Mutating a minibinder against a YCII-related domain protein

Target, a YCII-related domain-containing protein from Actinomycetes: MYFVATGTITHPDEIGPHMPEEIRVLDELREQGVVKEVFRLAVGSGVINILEAGSLEEARAHLGRLPFVALGFMNFEYAEVARLQPSRDR

Starting binder, 88 residues: MVLKKHKLPSGSIVYEIKEDEDSEEAKWVHITKKEVDVYPDIEEGPQIRIRRSEAVSTEDVAERVREALREIGAPEEAIEEIVEEILQ

Here is the predicted structure of the unmutated complex.
């Protein structure tokens, strides 16, 4: 199952010192195949993650390991998604 | 130069190195029990990981961190303070 997780940073003035730990956990989630893509908003404060997990609860548990989430500085909203295939040519 | 030290709830230490208080860009050093990580730019660019298990000694770790920080252009005053922290 695929999910789009939209993260809102609720405490932007507190996250700086926690960035190294955030990056380490995020890298682990990439290595595990859970996090497929990560985007930072070009304007504003927020992130978008593309996830693959067995369920919404599994997806929440994975992202809950992020220090920003665990410490209460960021919240994610989830939408289950499916990949649209490009049209096929002959 | 601005050098800030943060002790995290995990027990690890993070140093923030900025040109001045108003700078939006910073270099970071993350000191843990297992490794020291050097970040030329927290948002982009590669981090340099120096694993304690792969080093000959704590002095070896400190020398590798010194070299990494010099390579990315960190001020010598900041480097010496961070190295002293590692050697404690």
């Amino acid at each position: 199952m695929y999910f789009v997780a939209t993260g809102t940073i609720t405490h932007p003035d507190e996250i700086g010192p926690h960035m190294p730990e955030e990056i380490r956990v995020l890298d682990e989630l990439r290595e595990q195949g859970v996090v497929k893509e990560v985007f930072r908003l070009a304007v504003g404060s927020g992130v978008i993650n593309i996830l693959e997990a067995g369920s919404l609860e599994e997806a929440r548990a994975h992202l809950g390991r992020l220090p920003f989430v665990a410490l209460g500085f960021m919240n994610f909203e989830y939408a289950e998604v499916a990949r649209l295939q490009p049209s096929r040519d002959r | 130069m601005v050098l800030k030290k943060h002790k995290l709830p995990s027990g690890s230490i993070v140093y923030e190195i900025k040109e001045d208080e108003d700078s939006e860009e910073a270099k970071w050093v993350h000191i843990t029990k297992k490794e020291v990580d050097v970040y030329p730019d927290i948002e982009e660019g590669p981090q340099i990981r120096i694993r304690r298990s792969e080093a000959v000694s704590t002095e070896d770790v400190a020398e590798r961190v010194r070299e990494a920080l010099r390579e990315i252009g960190a001020p010598e005053e900041a480097i010496e303070e961070i190295v002293e922290e590692i050697l404690q």

The site was mostly helical. Target Gly16, Pro17, Met19, Pro20 and Ile23 formed a largely nonpolar patch, accompanied by charged Glu21, Arg24, Asp27, Glu31 and Arg40, with His18 and Leu71 nearby. The binder met it with strands and loops. All structures and binding effects here were computed, not measured, and may be mistaken. Each step mutated the parent, meaning the best binder up to then.

Step 1. The mutations p.Trp28Met and p.His30Leu changed the third strand, where Trp28 lay against target Gly16 and Pro17, and His30 against Pro20 and Glu21. Computed binding went up sharply, and this became the parent. Met28 rested on target Pro20, Leu30 kept the histidine's partners, and binder Leu8 lost touch with target Pro17. Leucine may suit a proline ring better than polar histidine does, but neither mutation was tested alone.

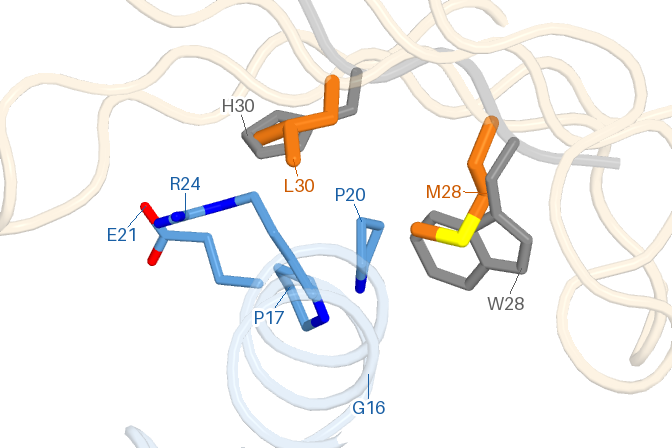
Mutations p.Trp28Met and p.His30Leu near target Gly16, Pro17, Pro20, Glu21 and Arg24, with old side chains gray, new ones orange and target residues blue. Throughout, dashed lines are the polar contacts of just the one model drawn; the text counts only contacts that most of the models share.

Step 2. In the fourth strand, p.Tyr39Phe removed the hydroxyl from a ring that now touched only target Pro20. This was predicted to be beneficial and was kept. Phe39 reached both Pro20 and Ile23 of the target, probably because a wholly nonpolar ring settled more easily against them.

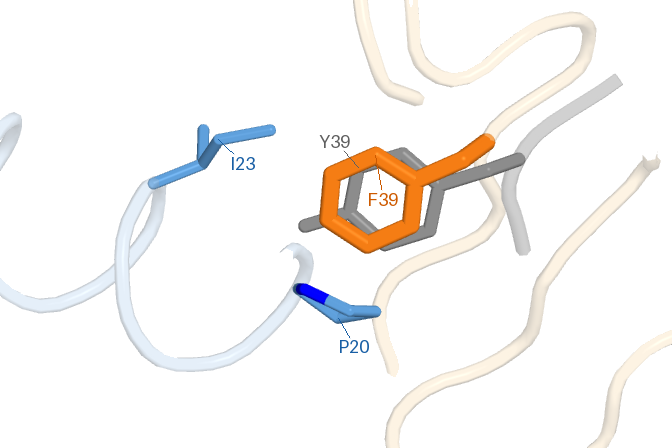
Mutation p.Tyr39Phe with target Pro20 and Ile23.

Step 3. The loop mutation p.Ser10Asp replaced a serine hydrogen-bonded to target Glu21. The variant badly underperformed in silico and was dropped. It could not be placed reliably on the target. Aspartate likely traded a hydrogen-bond donor for repulsion between two carboxylates.

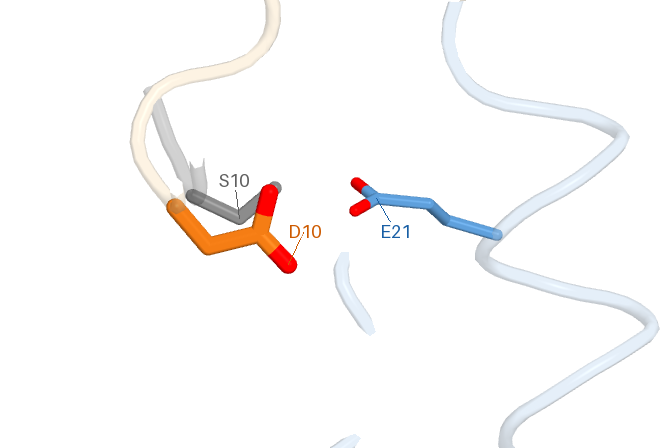
Mutation p.Ser10Asp beside target Glu21, overlaid on the parent's pose.

Step 4. Next, p.Ile13Pro was paired with p.Met28Tyr. Ile13, in the second strand, had no lasting target contact, while Met28 touched target Pro20. A large predicted loss ruled the pair out. Tyr28 met target Gly16 and Pro20, and Pro13 made no stable contact, but binder Ser12 lost its hydrogen bond to target Glu21. Proline lacks a backbone NH and may have distorted the strand, though the tyrosine could also have contributed.

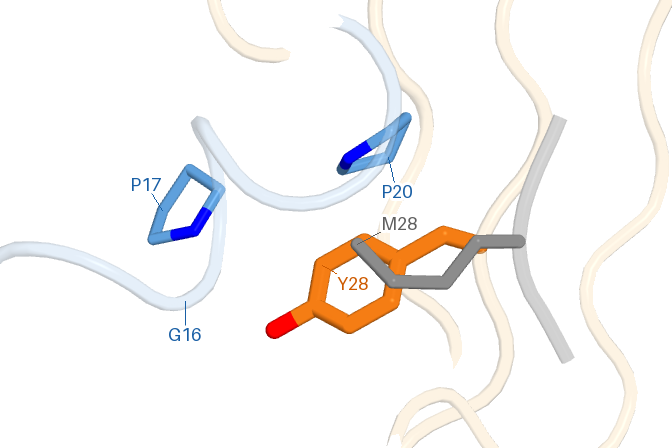
Mutation p.Met28Tyr with target Gly16, Pro17 and Pro20.

Step 5. With p.Pro9Thr, the change fell on a loop proline that only grazed target His18 and Leu71. Computed binding went down steeply, so the proline stayed. Thr9 held no consistent contact. So little lost contact hardly explained the result; perhaps proline's rigidity positioned binder Ser10 and Ser12.

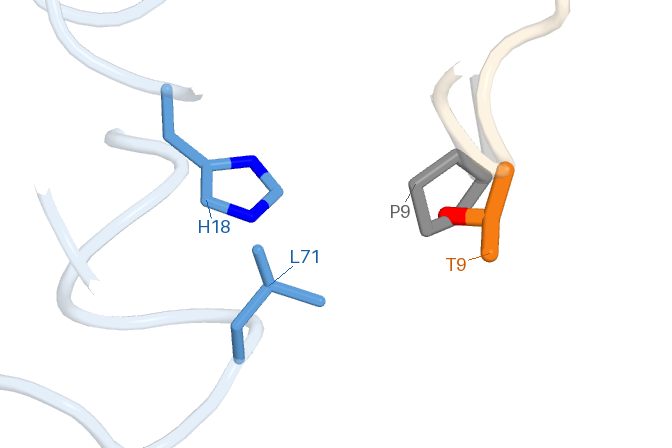
Mutation p.Pro9Thr near target His18 and Leu71.

Step 6. Mutations p.Glu35Gln and p.Gln47Val came together. Glu35, in the fourth strand, formed a salt bridge with target Arg24, and the loop residue Gln47 had no regular partner. The pair was predicted to be neutral and was not adopted. Gln35 still leaned on target Arg24, Val47 found no partner, and binder Arg49 no longer sat close to Arg24's like charge. Relief of that repulsion may have offset the lost bridge.

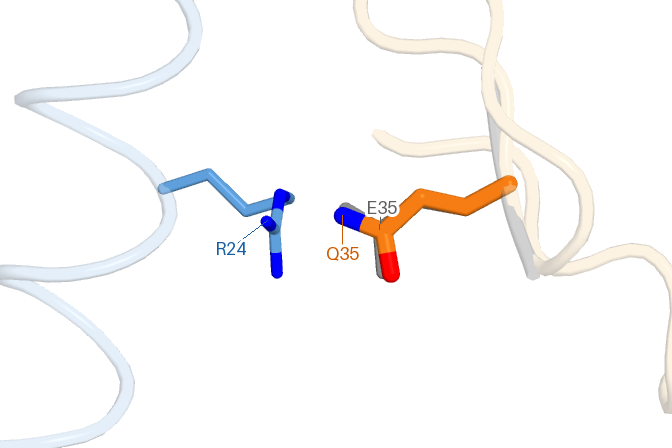
Mutation p.Glu35Gln with target Arg24.

Step 7. The second strand received p.Ser12Tyr and p.Val14Met, where Ser12 hydrogen-bonded to target Glu21 and Val14 sat against target Pro20. This was predicted to diminish binding greatly, and the parent stood. No dependable binding geometry emerged. Either larger side chain could have crowded the helix, and tyrosine could hardly have reproduced serine's short reach.

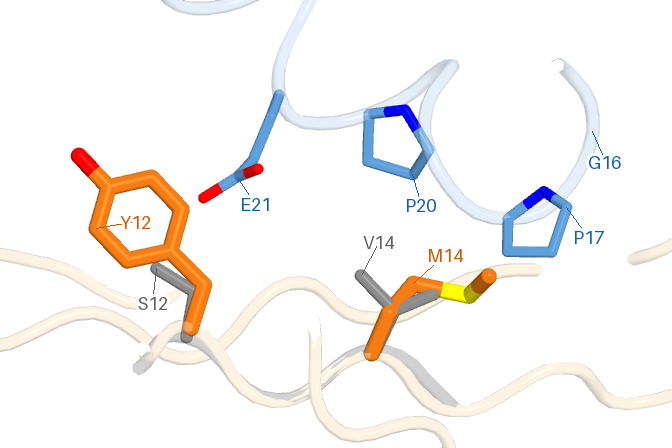
Mutations p.Ser12Tyr and p.Val14Met near target Gly16, Pro17, Pro20 and Glu21, overlaid on the parent's pose.

Step 8. The mutation p.Ile42Lys altered a loop residue nestled against target Met19, Pro20 and Ile23. It underperformed in silico and was discarded. Lys42 only brushed Met19 and Ile23, while binder Glu35 lost its bridge to target Arg24 and binder Arg49 left that arginine's vicinity. A flexible, charged side chain was presumably a poor cover for this greasy patch.

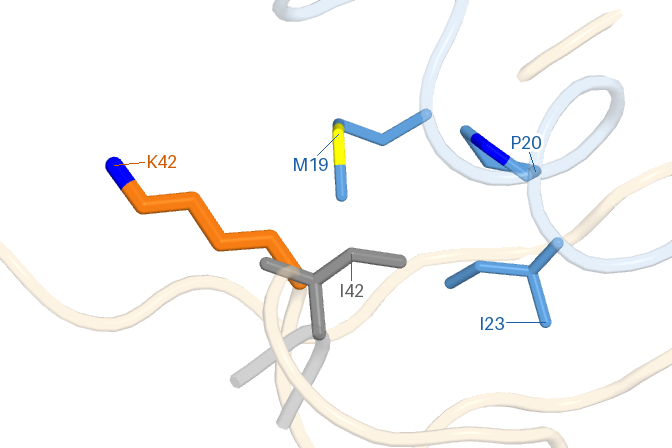
Mutation p.Ile42Lys with target Met19, Pro20 and Ile23.

Step 9. Here p.Val14Phe alone replaced the valine resting on target Pro20. It was predicted to be strongly deleterious and was rejected. The model found no convincing placement for the binder. Together with step 7, this suggested little spare room at position 14.

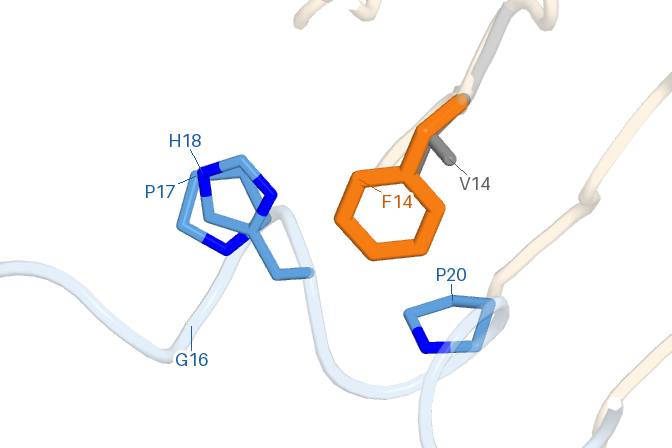
Mutation p.Val14Phe near target Gly16, Pro17, His18 and Pro20, overlaid on the parent's pose.

Step 10. Mutations p.Leu8Val and p.Arg49Lys affected the first and fifth strands. Leu8 touched target Pro17 and Glu21 in this parent, while Arg49 bridged to target Glu31 and lay near Arg24. Computed binding dropped a long way, and neither was retained. The bound arrangement became uncertain. Both replacements were shorter and may have failed to reach their partners, but their effects could not be separated.

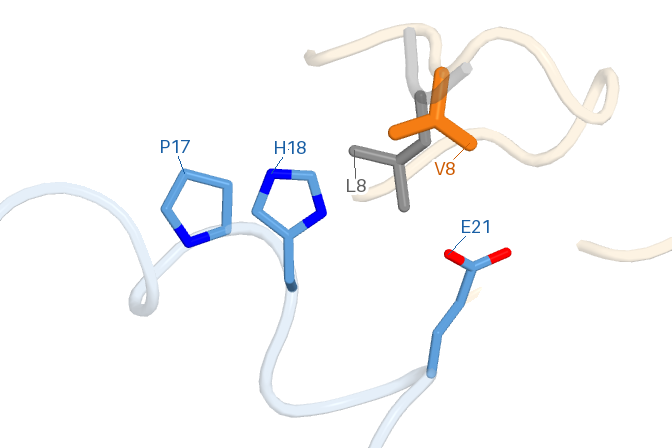
Mutation p.Leu8Val near target Pro17, His18 and Glu21, overlaid on the parent's pose.

Step 11. In the first strand, p.His6Tyr changed a residue lying on target Pro17, while p.Met28Trp restored the original tryptophan where methionine touched target Pro20. The combination was predicted to boost binding and became the parent. Tyr6 stayed on Pro17, Trp28 spanned both prolines, and binder Pro9 settled against target Leu71. Aromatic faces often stack well on proline, which could explain the gain, though neither mutation could be credited alone.

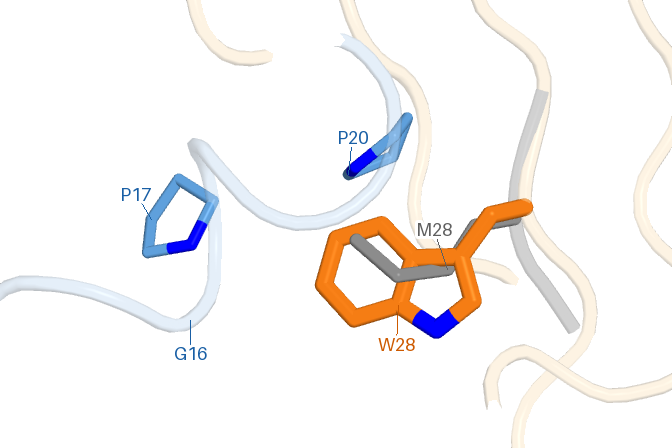
Mutation p.Met28Trp with target Gly16, Pro17 and Pro20.

Step 12. The ring covering target Pro20 and Ile23 was exchanged through p.Phe39Arg. The result was a predicted loss, so Phe39 remained. Arg39 made only glancing contact with Ile23. As in step 2, the less polar side chain seemed to suit this spot better.

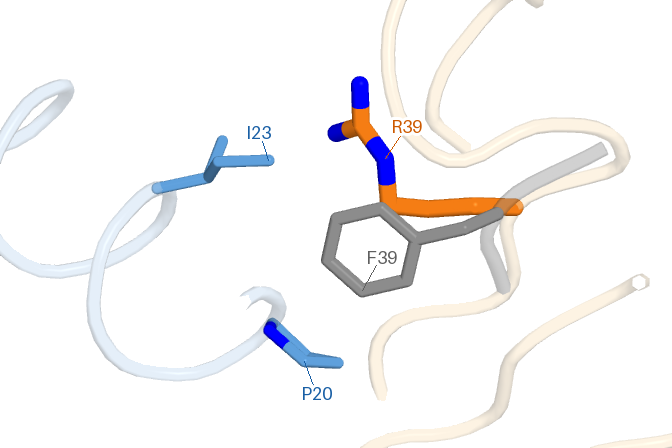
Mutation p.Phe39Arg with target Pro20 and Ile23.

Step 13. Mutation p.Tyr6Phe took the hydroxyl off the ring lying on target Pro17. Computed binding was essentially unchanged, and tyrosine was retained. Phe6 made the same contact, suggesting that the hydroxyl added little.

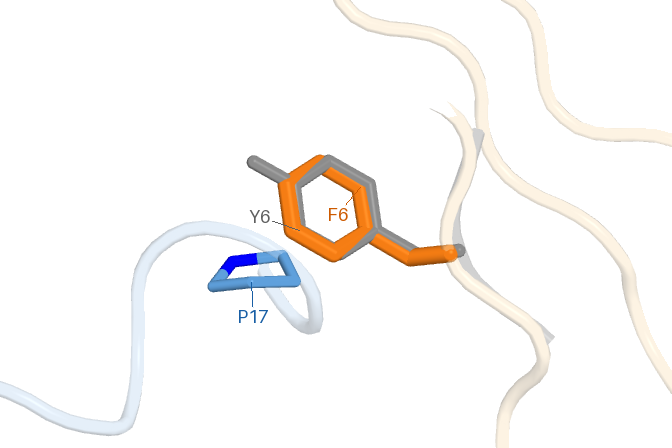
Mutation p.Tyr6Phe with target Pro17.

Step 14. By now binder Leu8 rested only on target Glu21, and p.Leu8Ala cut it back to a methyl group. This was predicted to be deleterious and was set aside. Ala8 scarcely reached Glu21, so leucine's length probably supplied useful packing against the glutamate's carbon chain.

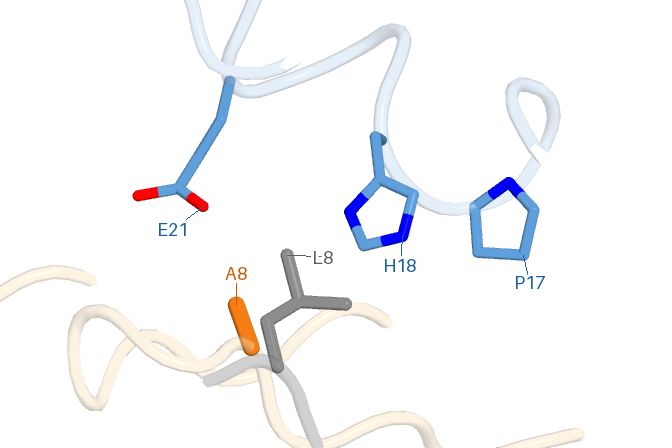
Mutation p.Leu8Ala near target Pro17, His18 and Glu21.

Step 15. The same p.Leu8Ala, at the leucine touching target Glu21, was combined with p.Glu35Asp, at the glutamate bridging to target Arg24. The pair underperformed the parent by a wide margin in silico and was dropped. Ala8 again made little contact, Asp35 pressed against Arg24 and kept the bridge, and binder Trp28 picked up target Gly16. The larger loss than in step 14 suggested an added cost from aspartate, which the contacts did not explain.

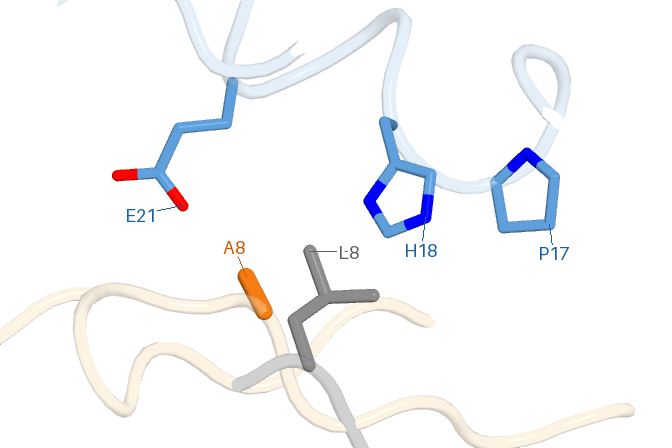
Mutation p.Leu8Ala from the double mutant, near target Pro17, His18 and Glu21.

Step 16. Mutation p.Lys27Ile changed a third-strand residue with no persistent target contact. It was predicted to be neutral and was not carried forward. Ile27 also stayed clear of the target, which probably explained the indifference, although binder Pro9 lost its contact with target Leu71.

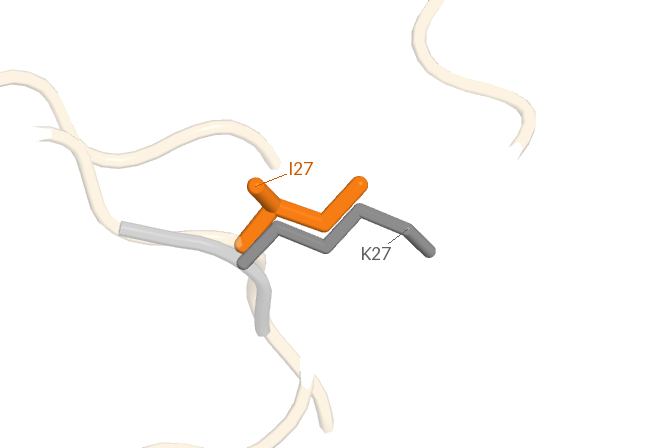
Mutation p.Lys27Ile, with no target residue close enough to draw.

The best design came from step 11 and carried p.His6Tyr, p.His30Leu and p.Tyr39Phe, with Trp28 restored. It far outperformed the starting binder in silico, and its interface was modelled with confidence.

Final binder: MVLKKYKLPSGSIVYEIKEDEDSEEAKWVLITKKEVDVFPDIEEGPQIRIRRSEAVSTEDVAERVREALREIGAPEEAIEEIVEEILQ

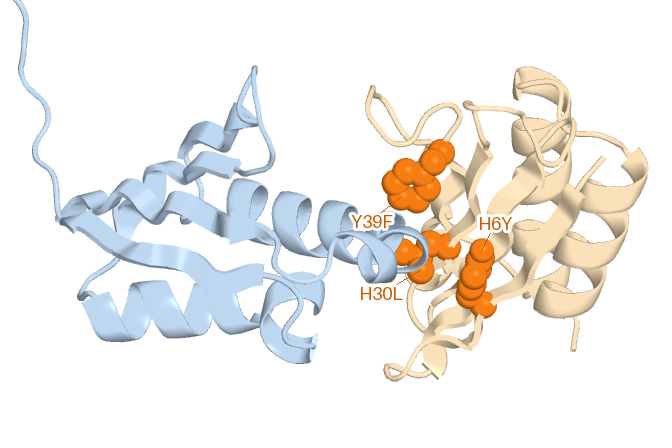
The final complex, with the target pale blue, the binder pale orange and side chains that differ from the start as orange spheres.

Overall, the predictions favored close nonpolar cover over target Pro17, Met19, Pro20 and Ile23. On the binder, that meant tyrosine or phenylalanine at 6, compact valine at 14, tryptophan at 28, leucine at 30, phenylalanine at 39 and isoleucine at 42, although 6, 28 and 30 improved only in paired changes. Around target Glu21, they favored the reach of binder Leu8 and small hydrogen-bond donors at 10 and 12, with Pro9 in the loop.

At the polar edge of the final model, binder Glu35 and Asp37 paired with target Arg24, Glu43 with Arg40, Gln47 with Asp27, and Arg49 with Glu31. The evidence there was thinner, and losing the Glu35 bridge was tolerated in one double mutant. The predictions argued against an acid facing target Glu21, positive charges at binder positions 39 and 42, extra bulk at 14, shortening Leu8, replacing Pro9 and, less certainly, proline within the second strand.